Nanobody mutations against a Thermus SPOR domain-containing protein

The target was a SPOR domain-containing protein from an unclassified Thermus, possibly a single domain of it: MNTVHEMGLRAHQAEAVRKRLKGMGYQVDVAQRRHSVEAWAIYDGRTVGYGSGRDALEALRSLAGDLGVEVQP

The starting nanobody, numbered sequentially along its chain, was: QVQLVESGGSLVQPGGSLRLSCAASGRTLDIVIIGWFRQAPGKEREFVAAIMWNGRHKNYADSAKGRFTLSRDNTKNTVYLQMNSLKPDDTAVYYCAASTRRYYSDSAEDFDYWGQGTQVTVSS

Backbone model:
Amino acid sequence: MNTVHEMGLRAHQAEAVRKRLKGMGYQVDVAQRRHSVEAWAIYDGRTVGYGSGRDALEALRSLAGDLGVEVQP
Amino acid sequence: QVQLVESGGSLVQPGGSLRLSCAASGRTLDIVIIGWFRQAPGKEREFVAAIMWNGRHKNYADSAKGRFTLSRDNTKNTVYLQMNSLKPDDTAVYYCAASTRRYYSDSAEDFDYWGQGTQVTVSS
């Protein structure tokens, strides 16, 4: 059973991934879709990476993997 | 603007193989996704496959899975659709399309640029 605490923890983890990518110079867009979440990386005005998942954390981890960026578990 | 030119459509026997090409020109750095669609006579245009311009993410319609493979030549602005185990039901005009939007879609209305199409005919 999911709790408010678990959802808050996943949101903090997602923000950490997002901040790490931004620190490396990527612009990161996260968008909710009908059945998934997408994450996109932009560098120098160009789309360079893509990830998807069931929620923002999964999508951002997928994006980091696409870019070859290691992220903390 | 982006211009797309398909090539490689041909007559082929059932069970045969064919490789389609989609060459992009113009503002190709704006491309996010290249998709392939097809339209048989009297039918609506249907999604076949799509690939992110970075070459790493691919999506296939159920009818294409296991038989069709997308690839991108990193040295050219060209996407390929390798079609194997072709069936008469694959007969159609094949179109490539490009989207400049960050939205990974299989719907034709989400693609902004279209080629003229290339005819694929699978017949004995």

Every structure and every change in binding was predicted by computation, and none was confirmed by measurement.

Candidate 1. We looked first at N54G/H57F, in CDR2, and the predicted call was enhanced binding. The binder's N54 and H57 had hydrogen-bonded to target D66, and H57 also to the backbone of Y50. Afterwards, G54 only grazed target T47 and V48, while F57 kept the packing against Y50. Nearby, binder M52 gained contact with V48, and R56 lost its salt bridge to D66 and its hydrogen bond to the V48 backbone. Nonpolar packing may have suited this patch better than the polar network, though neither mutation could take the credit alone. Both went into the parent sequence.

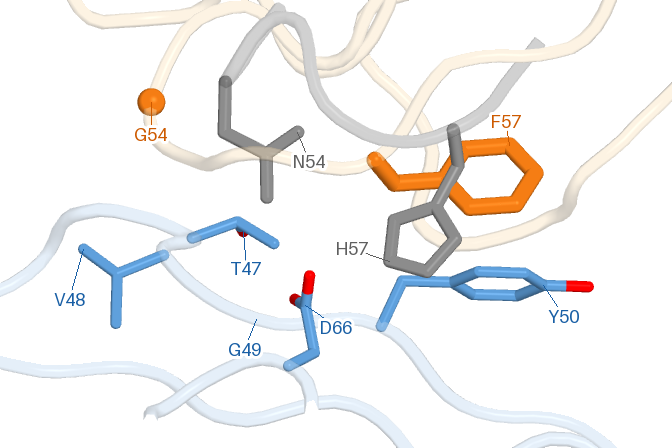
N54G/H57F near target T47, V48, Y50 and D66, with old side chains in gray, new ones in orange and target residues in blue. Here and below, any dashes link polar atoms that lie close in one sampled model; some don't hold up in repeat predictions, and the text doesn't count them.

Candidate 2. With the parent sequence as the baseline, R102P/Y103L sharply lowered predicted affinity. In CDR3, R102 had formed a salt bridge with target D29, made a backbone hydrogen bond to R33, and lain against W40, I42 and T47. Binder Y103 had rested on target R33. The candidate could not be placed reliably. Proline removes the charge and constrains the backbone, a plausible cause, but leucine may have contributed too.

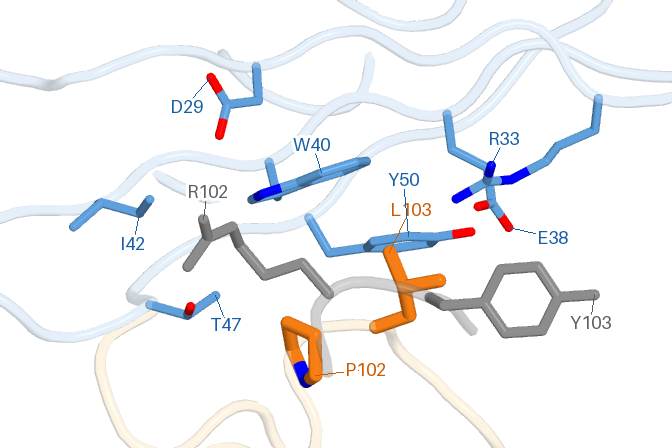
R102P/Y103L with target D29, R33, W40, I42 and T47.

Candidate 3. The next change was F57M, and the predicted verdict was destabilizing for binding. Methionine still met target Y50, as phenylalanine had, so the contacts alone did not explain the loss. A flat, rigid ring probably fitted against that tyrosine better than a flexible chain.

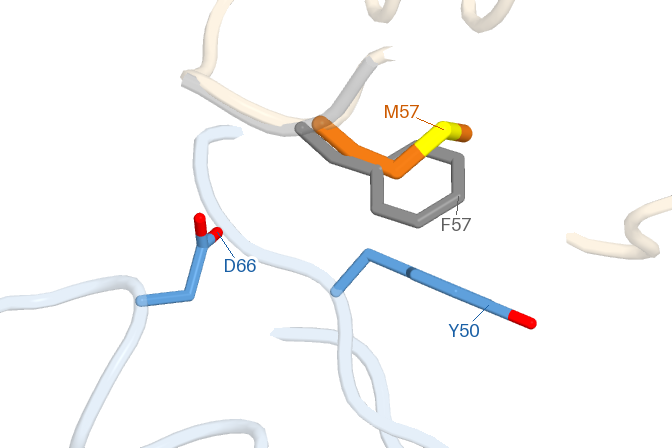
F57M beside target Y50 and D66.

Candidate 4. It seemed from the prediction that Y104M left affinity much lower. The binder's tyrosine had lain against target W40 and Y50, with a backbone hydrogen bond to E38. With methionine, no dependable binding arrangement emerged. In this parent sequence, the ring may have been needed to settle CDR3 against those aromatic residues.

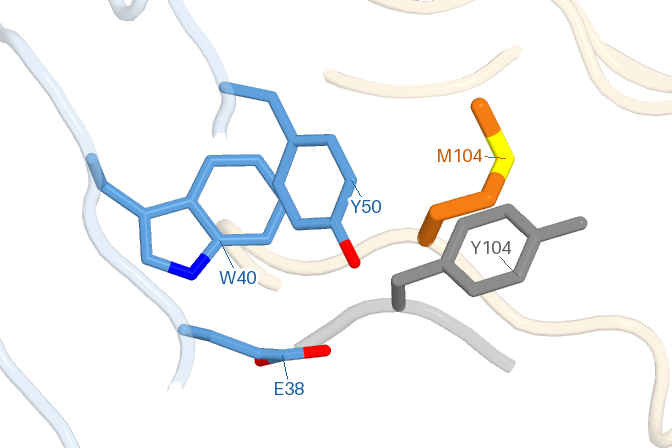
Y104M, overlaid on the parent's pose, with target E38, W40 and Y50.

Candidate 5. In simulations of the complex, the I33T candidate bound far less favorably than the parent sequence. The binder's I33, in CDR1, had only brushed target W40, yet with threonine the docking became uncertain. So light a contact hardly explained this. Perhaps isoleucine supported the binding loops in a way that a smaller, polar residue could not.

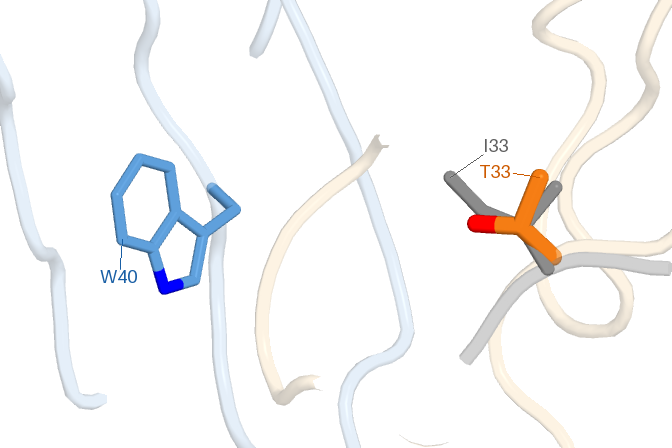
I33T near target W40.

Candidate 6. With G54F, affinity was expected to increase greatly. Glycine had only skimmed target T47 and V48, whereas phenylalanine reached R46, and binder L29 lost its own contact with that residue. An aromatic ring can lie along an arginine's aliphatic stem or face its charged tip, which could account for the gain. This mutation came alone, so the effect was its own, and it joined the parent sequence.

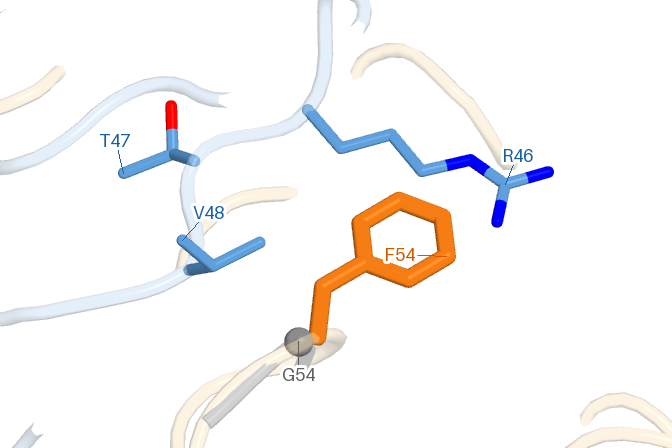
G54F with target R46, T47 and V48.

Candidate 7. We then looked at F54H/R102Q/Y103F, and the predicted call was greatly reduced binding. No trustworthy pose was found. Histidine offered target R46 a smaller, more polar ring, glutamine could not form a salt bridge with D29, and phenylalanine removed the hydroxyl from the ring beside target R33. Any of these might have mattered.

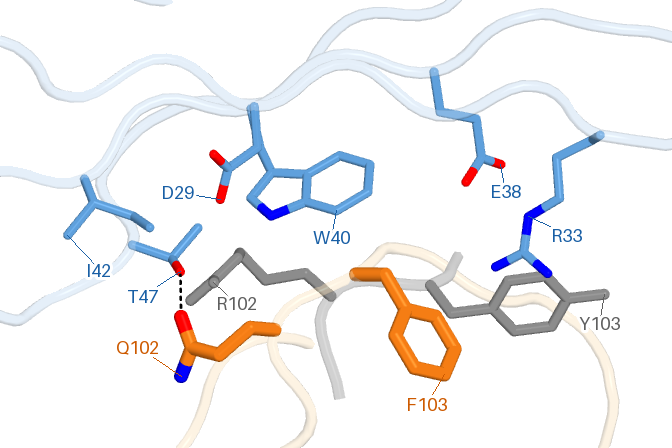
R102Q/Y103F with target D29, R33, W40, I42 and T47.

Candidate 8. Against the parent sequence, W53F/Y104M/A108E raised predicted affinity. M104 kept the tyrosine's backbone hydrogen bond to target E38 and its packing with W40 and Y50, and binder L29 regained target R46. Binder positions 53 and 108 made no lasting contact before or after, so the contacts explained little. Remember that Y104M alone had fared very badly. It now had two companions and a parent carrying F54, and any of those may have made methionine acceptable. All three mutations were carried forward.

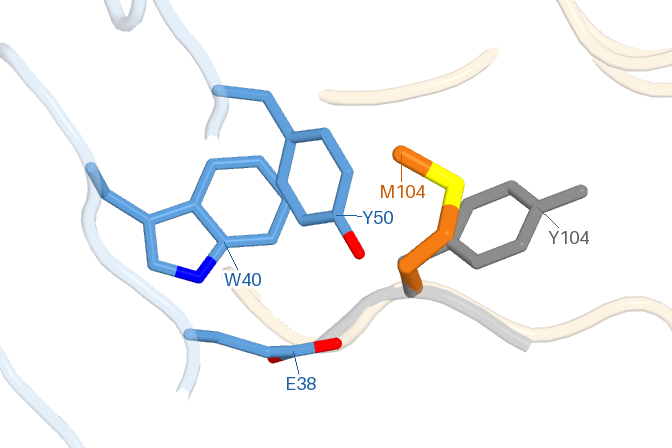
Y104M with target E38, W40 and Y50.

Candidate 9. For F54Y/G55Y, the predicted verdict was strongly destabilizing for binding. Binder F54 had leaned on target R46, and G55 had lightly touched T47 and V48. The candidate's position on the target was left unresolved. A bulky ring in place of glycine may have crowded that strand, although the added hydroxyl at 54 could not be excluded.

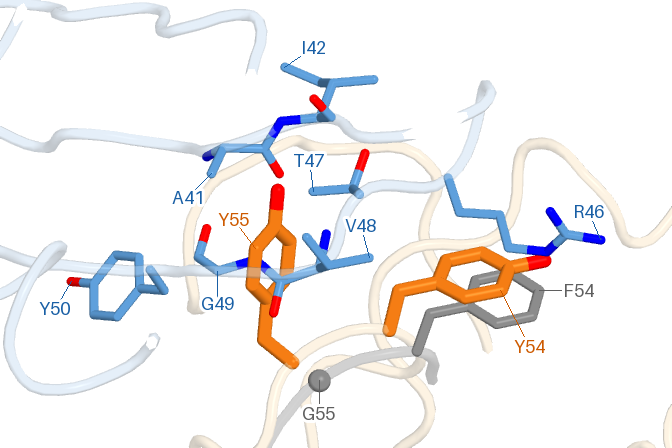
F54Y/G55Y, overlaid on the parent's pose, with target R46, T47 and V48.

Candidate 10. The computation suggested that I33L/F54H/R56K left affinity far lower. In the parent sequence, binder I33 sat at the edge of target W40, F54 met R46, and R56 hydrogen-bonded to the D66 backbone. The mutations looked conservative, but they altered branching, ring polarity and hydrogen-bond geometry together, and no convincing complex resulted. F54H had now appeared in two large losses, though never alone.

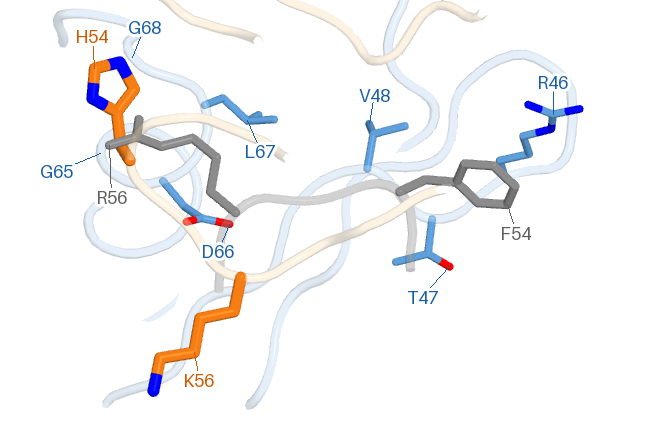
F54H/R56K with target R46, T47, V48 and D66.

Candidate 11. In simulations, the G55N candidate bound much less favorably than the parent sequence. Glycine had made only glancing contact with target T47 and V48, and asparagine gave no reliable placement. This time binder position 55 was isolated. Together with the earlier tyrosine, the result suggested either little room for a side chain or a turn that needed glycine's backbone freedom.

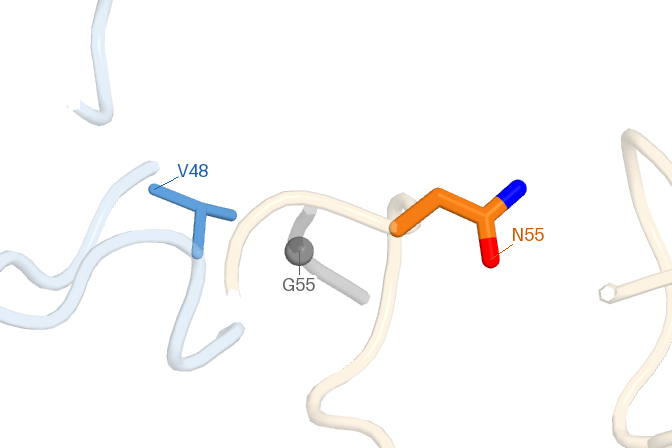
G55N, overlaid on the parent's pose, beside target V48.

Candidate 12. With L29F, affinity was expected to stay about where it was. The binder's leucine, in CDR1, had nestled against target R46, while phenylalanine only grazed G45 and R46. Since the weaker contact carried no clear cost, this position was probably peripheral. The parent sequence kept its leucine.

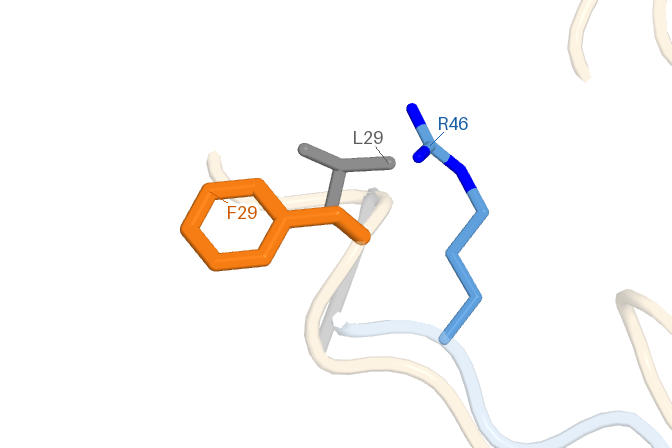
L29F beside target R46.

Candidate 13. Next we looked at R102Y/Y103L/M104V, and the predicted call was much weaker binding. Here we had a pose to inspect. Y102 kept the backbone hydrogen bond to target R33 and the packing with W40, I42 and T47, but lost the D29 salt bridge and a hydrogen bond that arginine now made to T47. L103 only brushed target R33, E38 and W40. V104 still met W40 and Y50 but lacked the backbone hydrogen bond to E38. It appeared that packing alone could not make up for the lost polar contacts and the looser fit at 103.

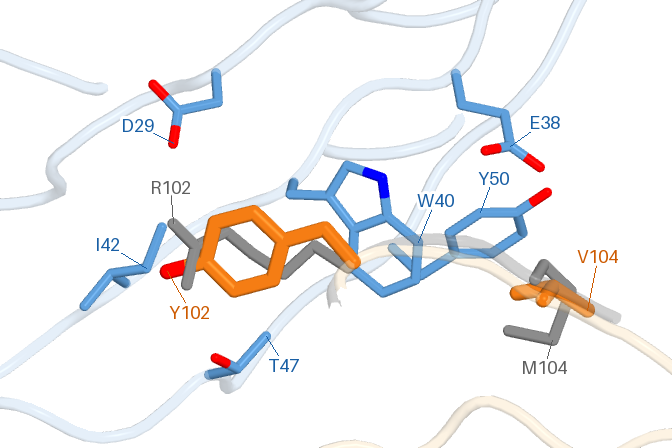
R102Y/M104V with target D29, E38, W40, I42, T47 and Y50.

Candidate 14. Relative to the parent sequence, V32N/M52E/F57I lowered predicted affinity steeply. Binder V32 had covered target W40 and T47, M52 had spanned W40 and the strand from T47 to Y50, and F57 had met Y50. The candidate found no credible pose. Burying an amide and a charge on this largely nonpolar surface was probably costly, and the ring at 57 was lost as well.

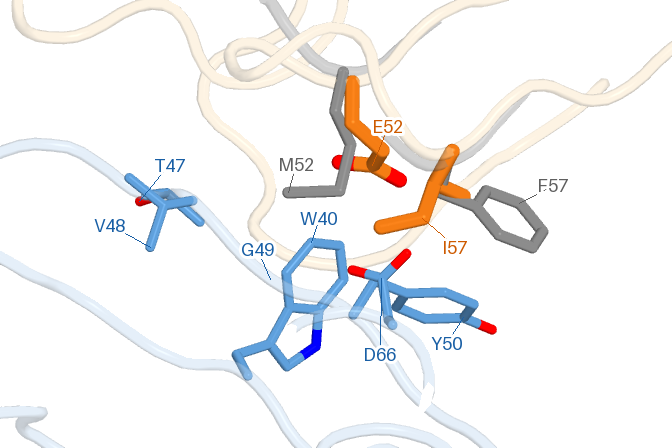
M52E/F57I, overlaid on the parent's pose, with target W40, V48, G49 and Y50.

Candidate 15. The change here was M52Q/R102I/Y103Q, and the predicted verdict was heavily destabilizing for binding. Again the docking was uncertain. Glutamine brought polarity to methionine's seat by target W40 and Y50, isoleucine could not pair with D29, and the ring against target R33 was gone. We could not apportion the loss among them.

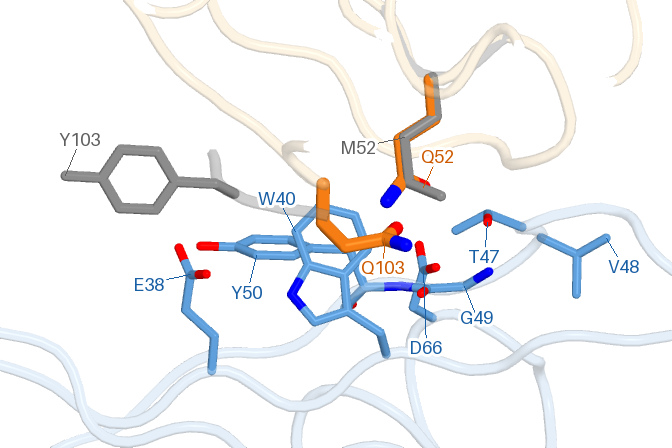
M52Q/Y103Q, overlaid on the parent's pose, with target E38, W40, V48 and Y50.

Candidate 16. In the prediction, M104V seemed to leave affinity roughly where it was. Like methionine, valine contacted target W40 and Y50 and held the backbone hydrogen bond to E38. A smaller hydrophobic residue apparently sufficed in this background, which pointed toward R102Y and Y103L as the likelier trouble in candidate 13. The parent sequence kept M104.

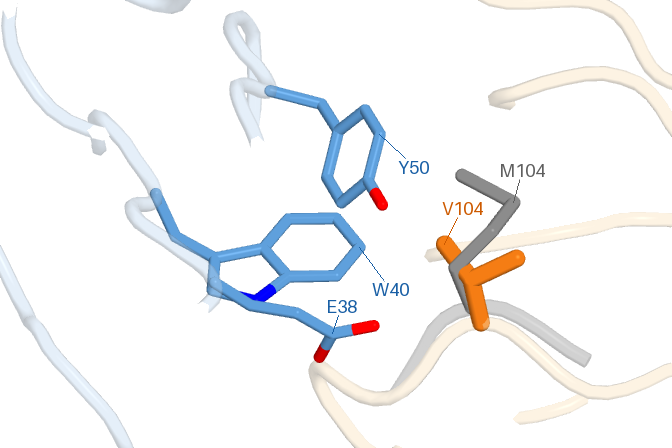
M104V with target E38, W40 and Y50.

Candidate 17. In simulations, the F54S/F57M/R102Q candidate bound far less favorably than the parent sequence, and its placement was unreliable. It gave up the rings against target R46 and Y50, along with the charge facing D29. F57M had already been unfavorable alone, and the other two mutations plausibly deepened the loss.

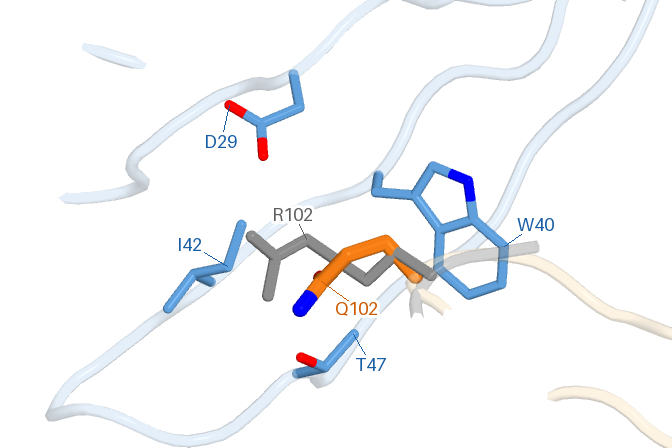
R102Q, overlaid on the parent's pose, with target D29, W40, I42 and T47.

The best design overall was candidate 8, which differed from the start by W53F/N54F/H57F/Y104M/A108E. It was predicted to bind far better than the start, with a confidently modelled interface.

Its sequence was: QVQLVESGGSLVQPGGSLRLSCAASGRTLDIVIIGWFRQAPGKEREFVAAIMFFGRFKNYADSAKGRFTLSRDNTKNTVYLQMNSLKPDDTAVYYCAASTRRYMSDSEEDFDYWGQGTQVTVSS

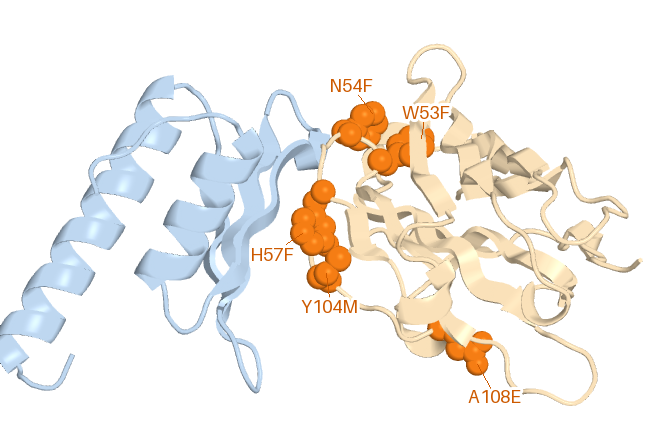
The whole final complex, with the target in pale blue, the binder in pale orange and side chains that differ from the start as orange spheres.

So what did this target want? The predictions favored nonpolar cover over its strands around W40 and T47 to Y50, supplied by binder V32, M52 and a hydrophobic residue at 104. They favored phenylalanine at 54 against target R46, the clearest single gain, and at 57 against Y50. Alongside that packing, the best design held R102 against target D29, Y103 against R33, and backbone hydrogen bonds with R33, E38 and D66. Every candidate that replaced R102 fared much worse, though each carried other mutations too.

The predictions argued against a side chain at binder 55, threonine at 33 and methionine at 57, and, less directly, against polar residues at 32, 52 and 54. Binder position 29 tolerated a ring. Position 104 accepted methionine or valine only in the later background, so the favored residue there depended on the rest of the binder.